# Fitting an antibody to a charged helical surface

A surface that mixes charged and greasy side chains poses a chemical problem: a binder must cover the hydrocarbon without leaving buried charges unpaired. Our target, a rubrerythrin diiron-binding domain-containing protein from Anaeromicrobium, presents such a site, with leucines and tyrosines set among acidic and basic residues on its helices. The binder is an antibody Fv.

Target sequence: MKNEDILKDLLGTKTENQRMYNEFMIKSRNPELRKLFLDLRDDEMRYISELQQKIEKLEAKPNILSHVFSTRLNN

Starting antibody: VH: QVQLQQPGAELVQPGTSVRLSCKASGYTSTSDKIHWVKQRPGQGLEWIGEIFVFFGITNYNEKFKTKATLTVDKSSSTAYMQLSSLTSEDSAVYYCTRSRVHEPRFDYWGQGTLVTVSA VL: DIQMTQSPASLSASVGETVTITCRASGNISINLAWYQQKQGKSPQLLVYNAFFLEDGVPSRFSGSESGTQYSLKINSLQPEDFGSYYCQHNYNTPWTFGSGTKLELK

Predicted complex (target, then binder):
Amino acid sequence: MKNEDILKDLLGTKTENQRMYNEFMIKSRNPELRKLFLDLRDDEMRYISELQQKIEKLEAKPNILSHVFSTRLNN
Amino acid sequence: QVQLQQPGAELVQPGTSVRLSCKASGYTSTSDKIHWVKQRPGQGLEWIGEIFVFFGITNYNEKFKTKATLTVDKSSSTAYMQLSSLTSEDSAVYYCTRSRVHEPRFDYWGQGTLVTVSA
Amino acid sequence: DIQMTQSPASLSASVGETVTITCRASGNISINLAWYQQKQGKSPQLLVYNAFFLEDGVPSRFSGSESGTQYSLKINSLQPEDFGSYYCQHNYNTPWTFGSGTKLELK
Repeated sequence: MKNEDILKDLLGTKTENQRMYNEFMIKSRNPELRKLFLDLRDDEMRYISELQQKIEKLEAKPNILSHVFSTRLNN
Repeated sequence: QVQLQQPGAELVQPGTSVRLSCKASGYTSTSDKIHWVKQRPGQGLEWIGEIFVFFGITNYNEKFKTKATLTVDKSSSTAYMQLSSLTSEDSAVYYCTRSRVHEPRFDYWGQGTLVTVSA
Repeated sequence: DIQMTQSPASLSASVGETVTITCRASGNISINLAWYQQKQGKSPQLLVYNAFFLEDGVPSRFSGSESGTQYSLKINSLQPEDFGSYYCQHNYNTPWTFGSGTKLELK
């Protein structure tokens, strides 16, 4: 439970960062700052994709999840 | 892919300073940080500090705050570390390595510079 | 500052064995942990980040795990190319402290 919950909390944090950088990129008039916010947004988008894949794999392995997280499934 | 190029060796005298270089090439990002890591012969890894390339903002391990000074030349994509007041304890391999602001893992490493402080 | 206590300092194993290396953080690092491999005379290479995620190109016989403040690197079915030194590193806050290392010798 803690590991899966930590990953989901991290996913939430990264999603908010991506939205924030996207907004900063759109609003910025300085081309160098816009490029920085674009790169930061793209970094977070890639990270979000990796986290979603890892969370999906953990949830898609019922035998492994059942043995490792049996207490968590009862929550 | 990112490549970090470091000179192979530096032979220096005690009491002097040396400036080590780390030239980045390939796919780089404005969100890149360059980190420096010390390894004495047969010993483990020590994090010295980091520089956020875009703003030139540095953070140092307190142990190295008076020993090391990190700078970057954005036009040449080169990060520098100056080591001052060299002693034999500074003889080591010094690596540069890269992370991104929100991904603080070291995914690309230079080959290291062997600094030898001769008595 | 968060310290990483890594064990064992050295270990010997045969090809085909499974080994586990551990690091314990002195405080909560919330899966902000990486594992590096360093072969003799070479630069370190990233194996695992965020405690669980294999870096691209790393064989699936490597895996990372977490229990509280204890983090483990498991290497299933050791191969001759796996010998060398292994380091954990937390990346929760600066300083980004490394563990003291584990030298893995293949027999």

All structures and outcomes here come from computational prediction and an assessment of the modelled interface, not from measurement. Each variant is compared with the parent sequence, meaning the best design so far. Numbering runs sequentially along each chain rather than following an antibody scheme, and residues without a heavy-chain or light-chain label belong to the target.

## 1. Heavy-chain S29Y/H102N

Problem: Heavy-chain Ser29 hydrogen-bonds to Asp39, while heavy-chain His102 packs against and hydrogen-bonds to Tyr21 and Glu44. What do tyrosine and asparagine do in their places?

Solution: Predicted affinity is lower. The asparagine keeps the Tyr21 bond but not the Glu44 bond, and the tyrosine finds no steady partner. The pose shifts and heavy-chain Thr30 lets go of Leu36 and Asp39, losses that probably outweigh the new contacts.

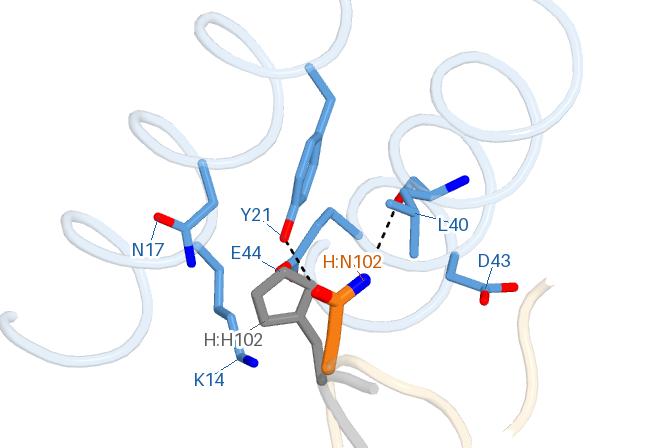
Heavy-chain H102N near Tyr21 and Glu44, with the old side chain gray, the new one orange and target residues blue. Only one of the repeated predictions is pictured each time, with dashes for its possible hydrogen bonds; the text counts only contacts that most of the models share.

## 2. Heavy-chain H102Q/R105M

Problem: Heavy-chain His102 sits against Tyr21 and Glu44, and heavy-chain Arg105 only grazes Glu50. Can glutamine and methionine stand in?

Solution: Predicted binding is sharply reduced, and the antibody cannot be placed reliably. Flexible glutamine may be a poor substitute for the histidine ring, though either mutation could be responsible.

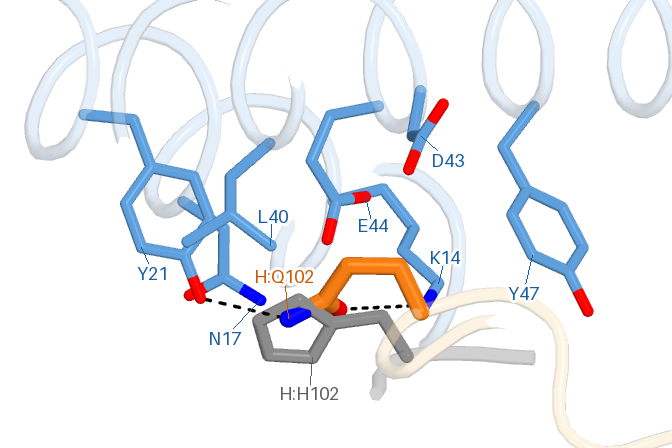
Heavy-chain H102Q beside Tyr21, Leu40 and Glu44.

## 3. Heavy-chain S31L, light-chain Y49R

Problem: Heavy-chain Ser31 touches Leu40 and hydrogen-bonds to Asp43; light-chain Tyr49 hydrogen-bonds to Glu50. How do leucine and arginine fare?

Solution: Predicted affinity falls steeply, leaving no trustworthy pose. Arginine could in principle pair with Glu50, but leucine adds bulk and has no hydroxyl to offer Asp43.

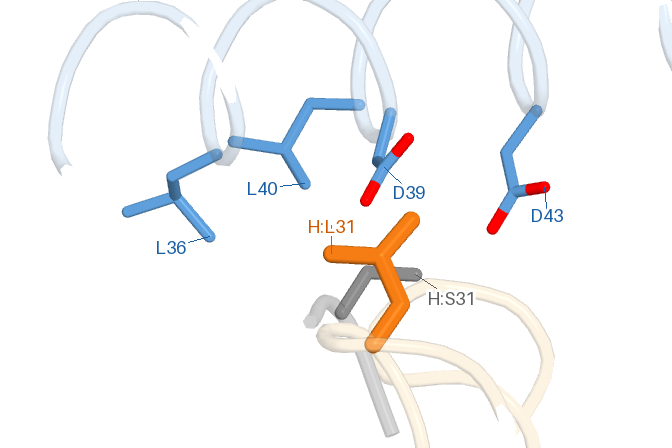
Heavy-chain S31L among Leu36, Asp39, Leu40 and Asp43.

## 4. Heavy-chain F54T, light-chain F53W

Problem: Heavy-chain Phe54 rests on Glu32, Leu33 and Leu36, and light-chain Phe53 on Leu7, Leu51 and Lys54. What if the first shrinks and the second grows?

Solution: Predicted affinity is much lower, and the binding mode is uncertain. Threonine probably covers too little of its leucine patch, while tryptophan may crowd the other.

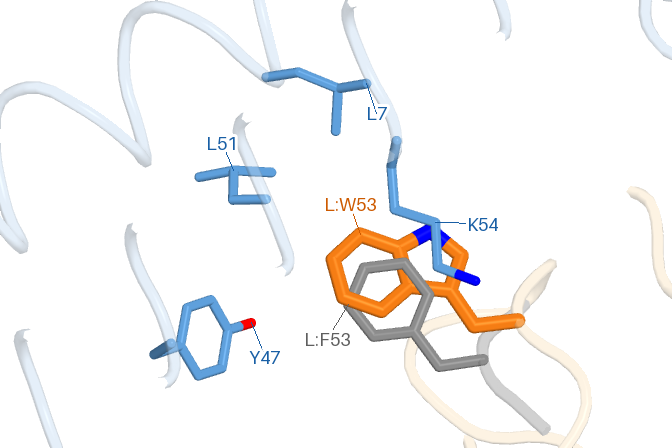
Light-chain F53W near Leu7, Leu51 and Lys54.

## 5. Heavy-chain S31R/R100Q

Problem: Heavy-chain Ser31 hydrogen-bonds to Asp43. Heavy-chain Arg100 forms a salt bridge with that acid but lies near the like-charged Arg46. Can the positive charge move from one position to the other?

Solution: Predicted binding is greatly reduced, with no convincing complex. A salt bridge depends on geometry, and a long arginine may not fit where serine did.

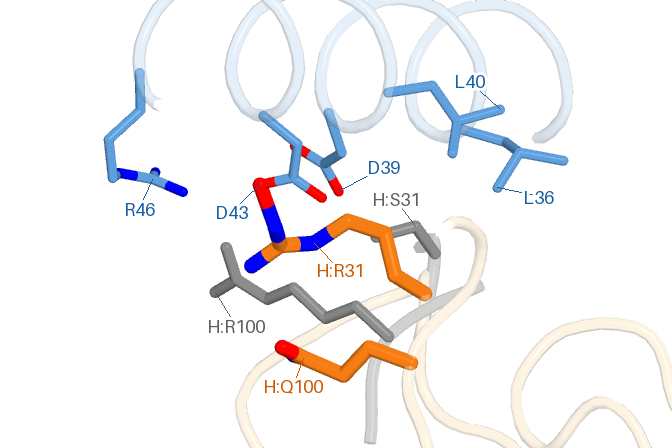
Heavy-chain S31R/R100Q around Asp39, Asp43 and Arg46.

## 6. Heavy-chain H102P/E103L

Problem: Heavy-chain His102 engages Tyr21 and Glu44, while heavy-chain Glu103 leans on Tyr47, close to the like-charged Asp43. What does a nonpolar pair do here?

Solution: Predicted affinity drops a long way, and no pose is dependable. Proline removes the histidine's hydrogen bonds and constrains the loop, which could mask any effect of the leucine.

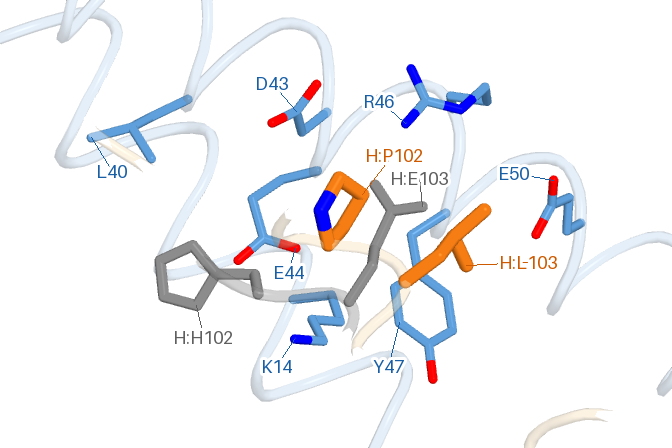
Heavy-chain H102P/E103L near Asp43, Glu44 and Tyr47, with the variant overlaid on the parent's pose.

## 7. Heavy-chain S31H/E103M

Problem: Heavy-chain Ser31 bonds to Asp43, and heavy-chain Glu103 holds a negative charge near it. Do histidine and methionine suit this neighbourhood?

Solution: Predicted affinity is far lower, again without a credible pose. Enlarging the serine is a recurring suspect, although the methionine's share cannot be separated.

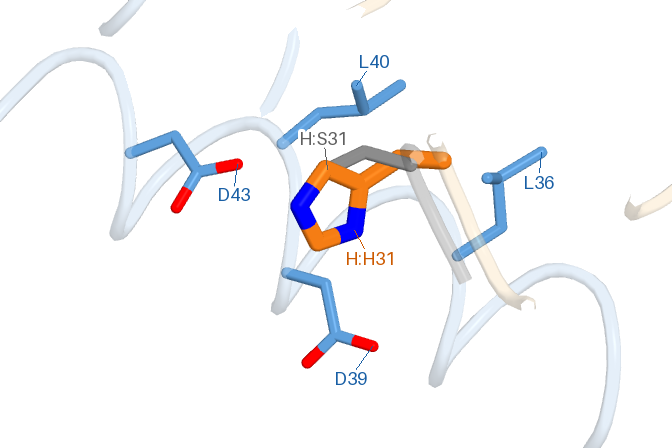
Heavy-chain S31H beside Leu40 and Asp43.

## 8. Light-chain N50Y/F52D

Problem: Light-chain Asn50 hydrogen-bonds to Tyr47, and light-chain Phe52 lies against Asn3. What follows when they become tyrosine and aspartate?

Solution: Predicted binding is improved, and this variant becomes the parent sequence. The tyrosine packs on Leu10 and the aspartate forms a salt bridge with Lys54. Heavy-chain Glu103 also pairs with Lys14, now lying near Glu44 instead of Asp43. Better charge matching plausibly helps, though neither mutation is tested alone.

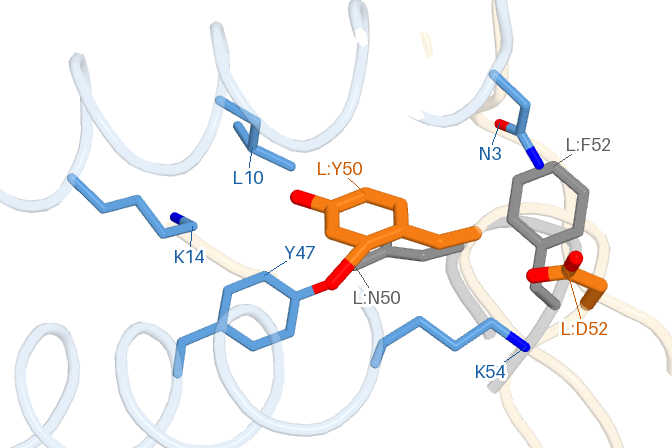
Light-chain N50Y/F52D with Asn3, Leu10, Tyr47 and Lys54.

## 9. Heavy-chain F54W/E103V

Problem: Heavy-chain Phe54 covers Glu32, Leu33 and Leu36; heavy-chain Glu103 pairs with Lys14 and touches Tyr47. Is there room for tryptophan and valine?

Solution: Predicted affinity falls heavily, and the antibody's placement is unresolved. The larger ring may not fit, or the short, branched valine may suit its loop poorly.

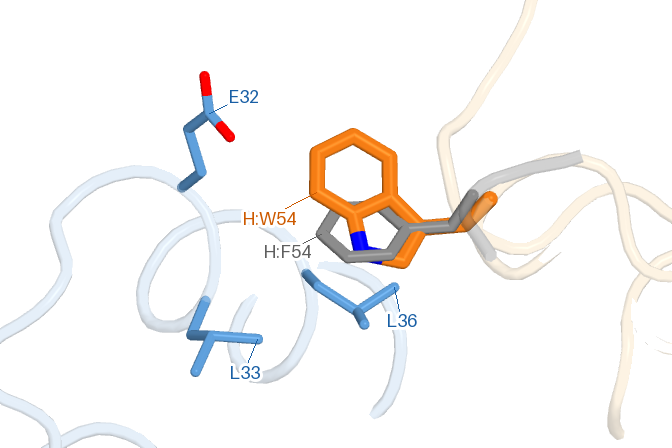
Heavy-chain F54W against Glu32, Leu33 and Leu36.

## 10. Heavy-chain E103L, light-chain N32D

Problem: Heavy-chain Glu103 touches Tyr47 and bridges to Lys14, but sits near the acidic Glu44. Light-chain Asn32 has no steady target contact. How do leucine and aspartate compare?

Solution: Predicted affinity rises, and both mutations carry forward. In a shifted pose, the leucine packs on Asp43, Arg46 and Tyr47, and heavy-chain Arg105 forms a salt bridge with Glu50. The new aspartate makes no steady contact, and the light chain gives up Ile6 and Leu10. Neutral packing may suit this acidic stretch better than another carboxylate. The leucine also appears in variant 6, which points to proline as the likely trouble there.

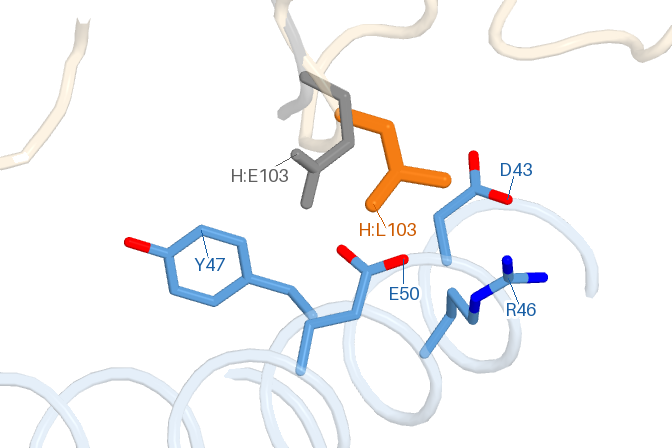
Heavy-chain E103L among Asp43, Arg46 and Tyr47, with the earlier binder overlaid on the variant's pose.

## 11. Heavy-chain T30S, light-chain D52S

Problem: Heavy-chain Thr30 packs on Leu36 and bonds to Asp39 through side chain and backbone. Light-chain Asp52 now pairs with Lys54 and Lys57. Will serine serve at both?

Solution: Predicted binding is strongly reduced. Heavy-chain Ser30 keeps the threonine's contacts, but light-chain Ser52 makes only a backbone hydrogen bond to Lys54. The pose shifts, and heavy-chain Leu103 leaves Asp43 and Arg46. The lost salt bridges likely matter, though the missing threonine methyl may too.

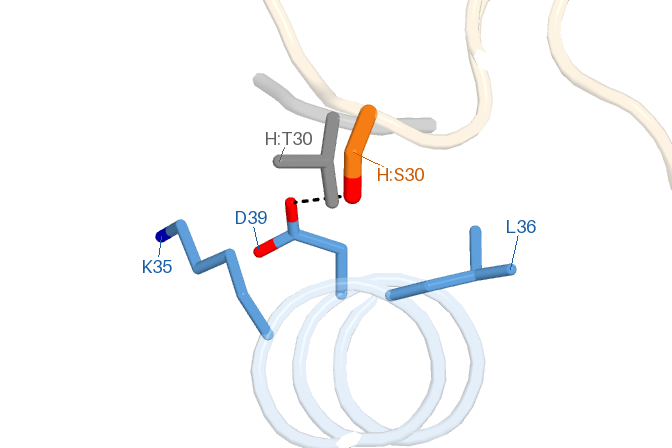
Heavy-chain T30S beside Lys35, Leu36 and Asp39.

## 12. Heavy-chain H102Y, light-chain D52W

Problem: Heavy-chain His102 bonds to Tyr21 amid Leu40 and Glu44, and light-chain Asp52 holds Lys54 and Lys57. What do large aromatics bring?

Solution: Predicted affinity is much lower, with no pose to rely on. Tyrosine may overfill the histidine's niche, and tryptophan cannot balance the lysines' charge.

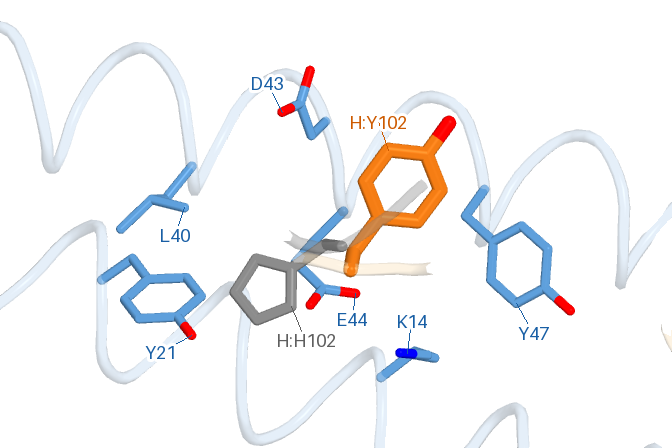
Heavy-chain H102Y near Tyr21, Leu40 and Glu44.

## 13. Light-chain Y49L/Y92F

Problem: Light-chain Tyr49 now only brushes Glu50, and light-chain Tyr92 has no steady partner on the target. Does replacing them with nonpolar residues matter?

Solution: Predicted affinity is higher, making this the new parent sequence. The leucine still just brushes Glu50, and the phenylalanine makes no steady contact. Light-chain Asp52 gains packing on Lys57 while light-chain Phe53 leaves Glu50, but these small changes do not clearly explain the result.

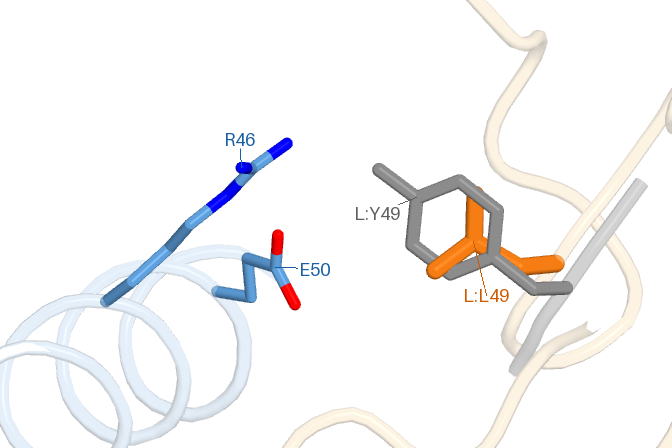
Light-chain Y49L near Arg46 and Glu50.

## 14. Heavy-chain S31T/R100I

Problem: Heavy-chain Ser31 and heavy-chain Arg100 both hold Asp43, by hydrogen bond and salt bridge respectively. Can branched side chains take over?

Solution: Predicted binding is severely reduced, and no reliable complex emerges. Threonine keeps a hydroxyl, but isoleucine has no charge, so Asp43 plausibly suffers from losing its counter-ion.

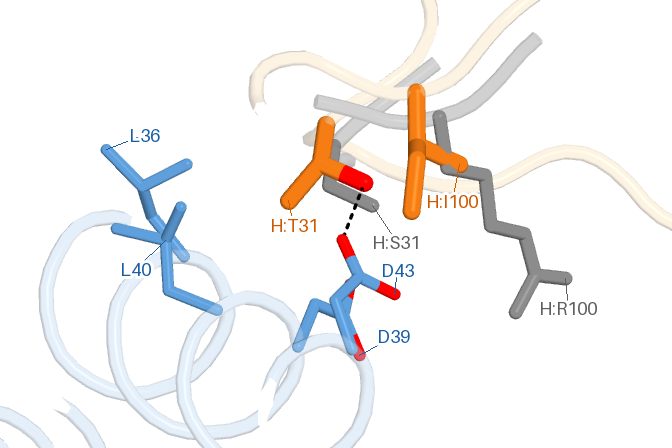
Heavy-chain S31T/R100I around Leu40 and Asp43.

## 15. Heavy-chain S29L, light-chain F53E

Problem: Heavy-chain Ser29 bonds to Asp39, and light-chain Phe53 now lies on Gln53 and Lys54. What do leucine and glutamate offer?

Solution: Predicted affinity falls sharply. The glutamate forms a salt bridge with Lys57, but the leucine has no steady contact, and heavy-chain Thr30 loses Leu36 and its backbone bond to Asp39. Variant 1 shows similar losses, suggesting that the serine helps seat this loop.

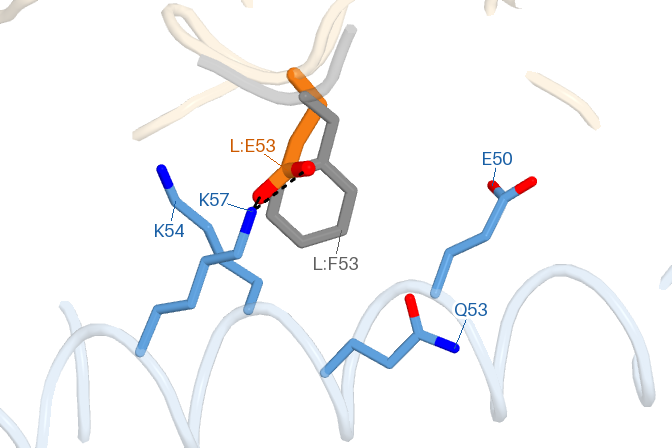
Light-chain F53E with Gln53, Lys54 and Lys57.

## 16. Heavy-chain T30S/R105L

Problem: Heavy-chain Thr30 contacts Lys35, Leu36 and Asp39. Heavy-chain Arg105 pairs with Glu50 but lies near Arg46. How do serine and leucine fare?

Solution: Predicted affinity is far lower. The serine preserves the threonine's contacts, whereas the leucine makes no steady ones, and light-chain Asp52 loosens its hold on Lys57. The Glu50 salt bridge may be worth the nearby repulsion, though T30S is shared with variant 11 and cannot be cleared.

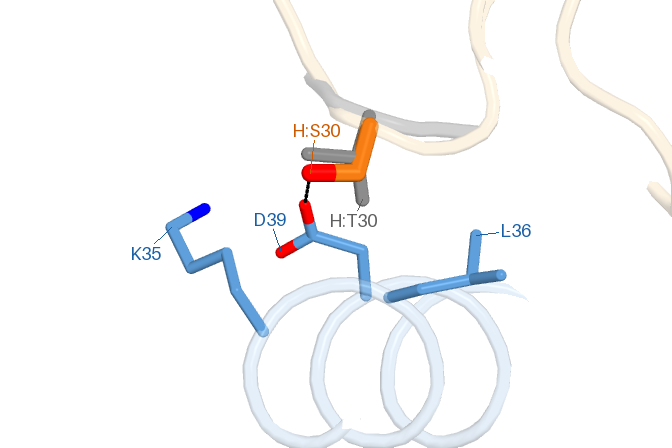
Heavy-chain T30S next to Lys35, Leu36 and Asp39.

## 17. Heavy-chain S31V/H102M

Problem: Heavy-chain Ser31 bonds to Asp43 and heavy-chain His102 to Tyr21, and both pack on Leu40. Is packing alone enough?

Solution: Predicted binding is reduced. Valine touches Asp39 and Leu40, and methionine reproduces the histidine's packing, but both hydrogen bonds disappear. Heavy-chain Val101 also loses Leu40. These positions seem to need polar groups as well as shape.

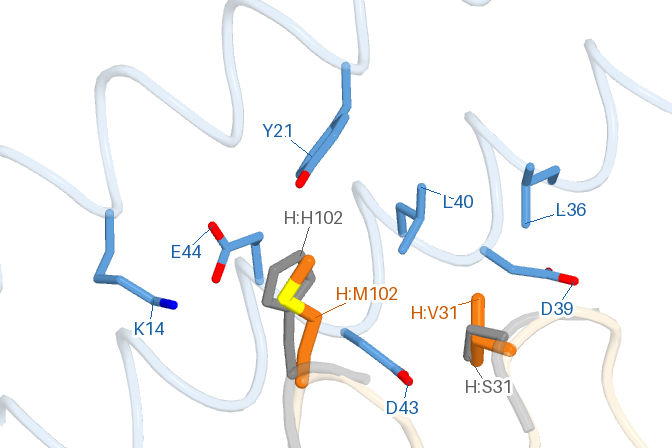
Heavy-chain S31V/H102M with Tyr21, Leu40, Asp43 and Glu44.

## 18. Heavy-chain T30R/R100H

Problem: Heavy-chain Thr30 hydrogen-bonds to Asp39, and heavy-chain Arg100 pairs with Asp43. Can arginine and histidine serve these acids?

Solution: Predicted affinity drops steeply, and the pose is in doubt. Arginine may be too large for the threonine's place, while the shorter, usually neutral histidine is unlikely to maintain the salt bridge.

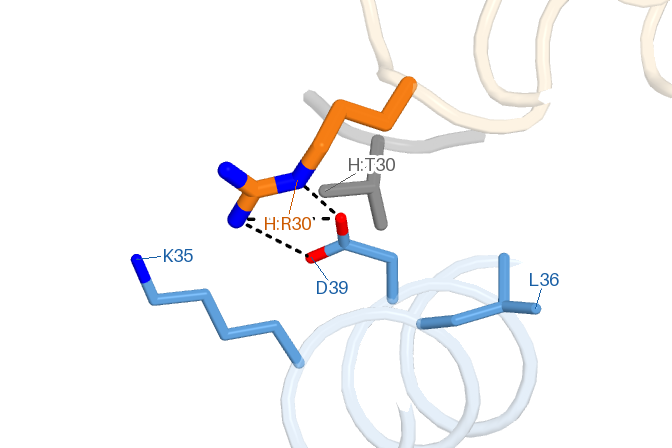
Heavy-chain T30R near Lys35, Leu36 and Asp39.

## What this target wants

The best design is variant 13, carrying heavy-chain E103L and light-chain N32D/Y49L/N50Y/F52D/Y92F. Its predicted affinity is far higher than the starting antibody's, and its interface is modelled with confidence.

Final antibody: VH: QVQLQQPGAELVQPGTSVRLSCKASGYTSTSDKIHWVKQRPGQGLEWIGEIFVFFGITNYNEKFKTKATLTVDKSSSTAYMQLSSLTSEDSAVYYCTRSRVHLPRFDYWGQGTLVTVSA VL: DIQMTQSPASLSASVGETVTITCRASGNISIDLAWYQQKQGKSPQLLVLYADFLEDGVPSRFSGSESGTQYSLKINSLQPEDFGSYYCQHNFNTPWTFGSGTKLELK

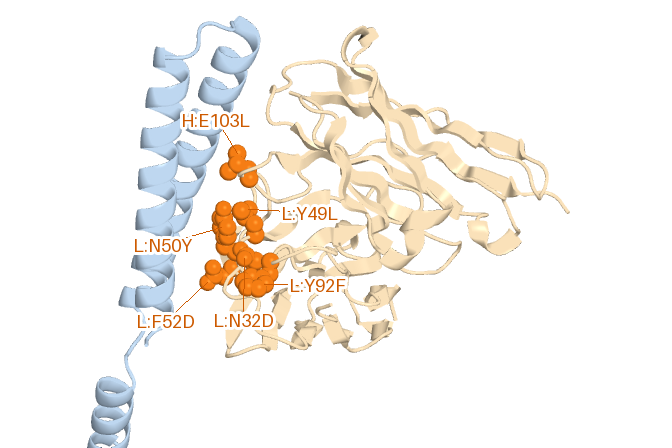
The final complex, with the target pale blue, the binder pale orange and side chains that differ from the start as orange spheres.

Because mutations come in pairs, preferences at single positions remain inferences. The predictions favor small hydroxyl side chains at heavy-chain positions 29 to 31, facing Asp39 and Asp43, and phenylalanines at heavy-chain 52, 54 and 55 over Leu36. In the third heavy-chain loop, they favor Arg100 paired with the target's Asp43, His102 bonded to its Tyr21, Leu103 packed on its Tyr47, and Arg105 paired with its Glu50.

On the other side of the interface, they favor light-chain Tyr50 against Tyr47 and Glu50, light-chain Phe53 against Gln53 and Lys54, and an acid at light-chain 52 for Lys54 and Lys57. They disfavor enlarging the small polar residues, replacing heavy-chain His102, resizing heavy-chain Phe54, and removing the charges that meet Asp43, Glu50 or that lysine pair.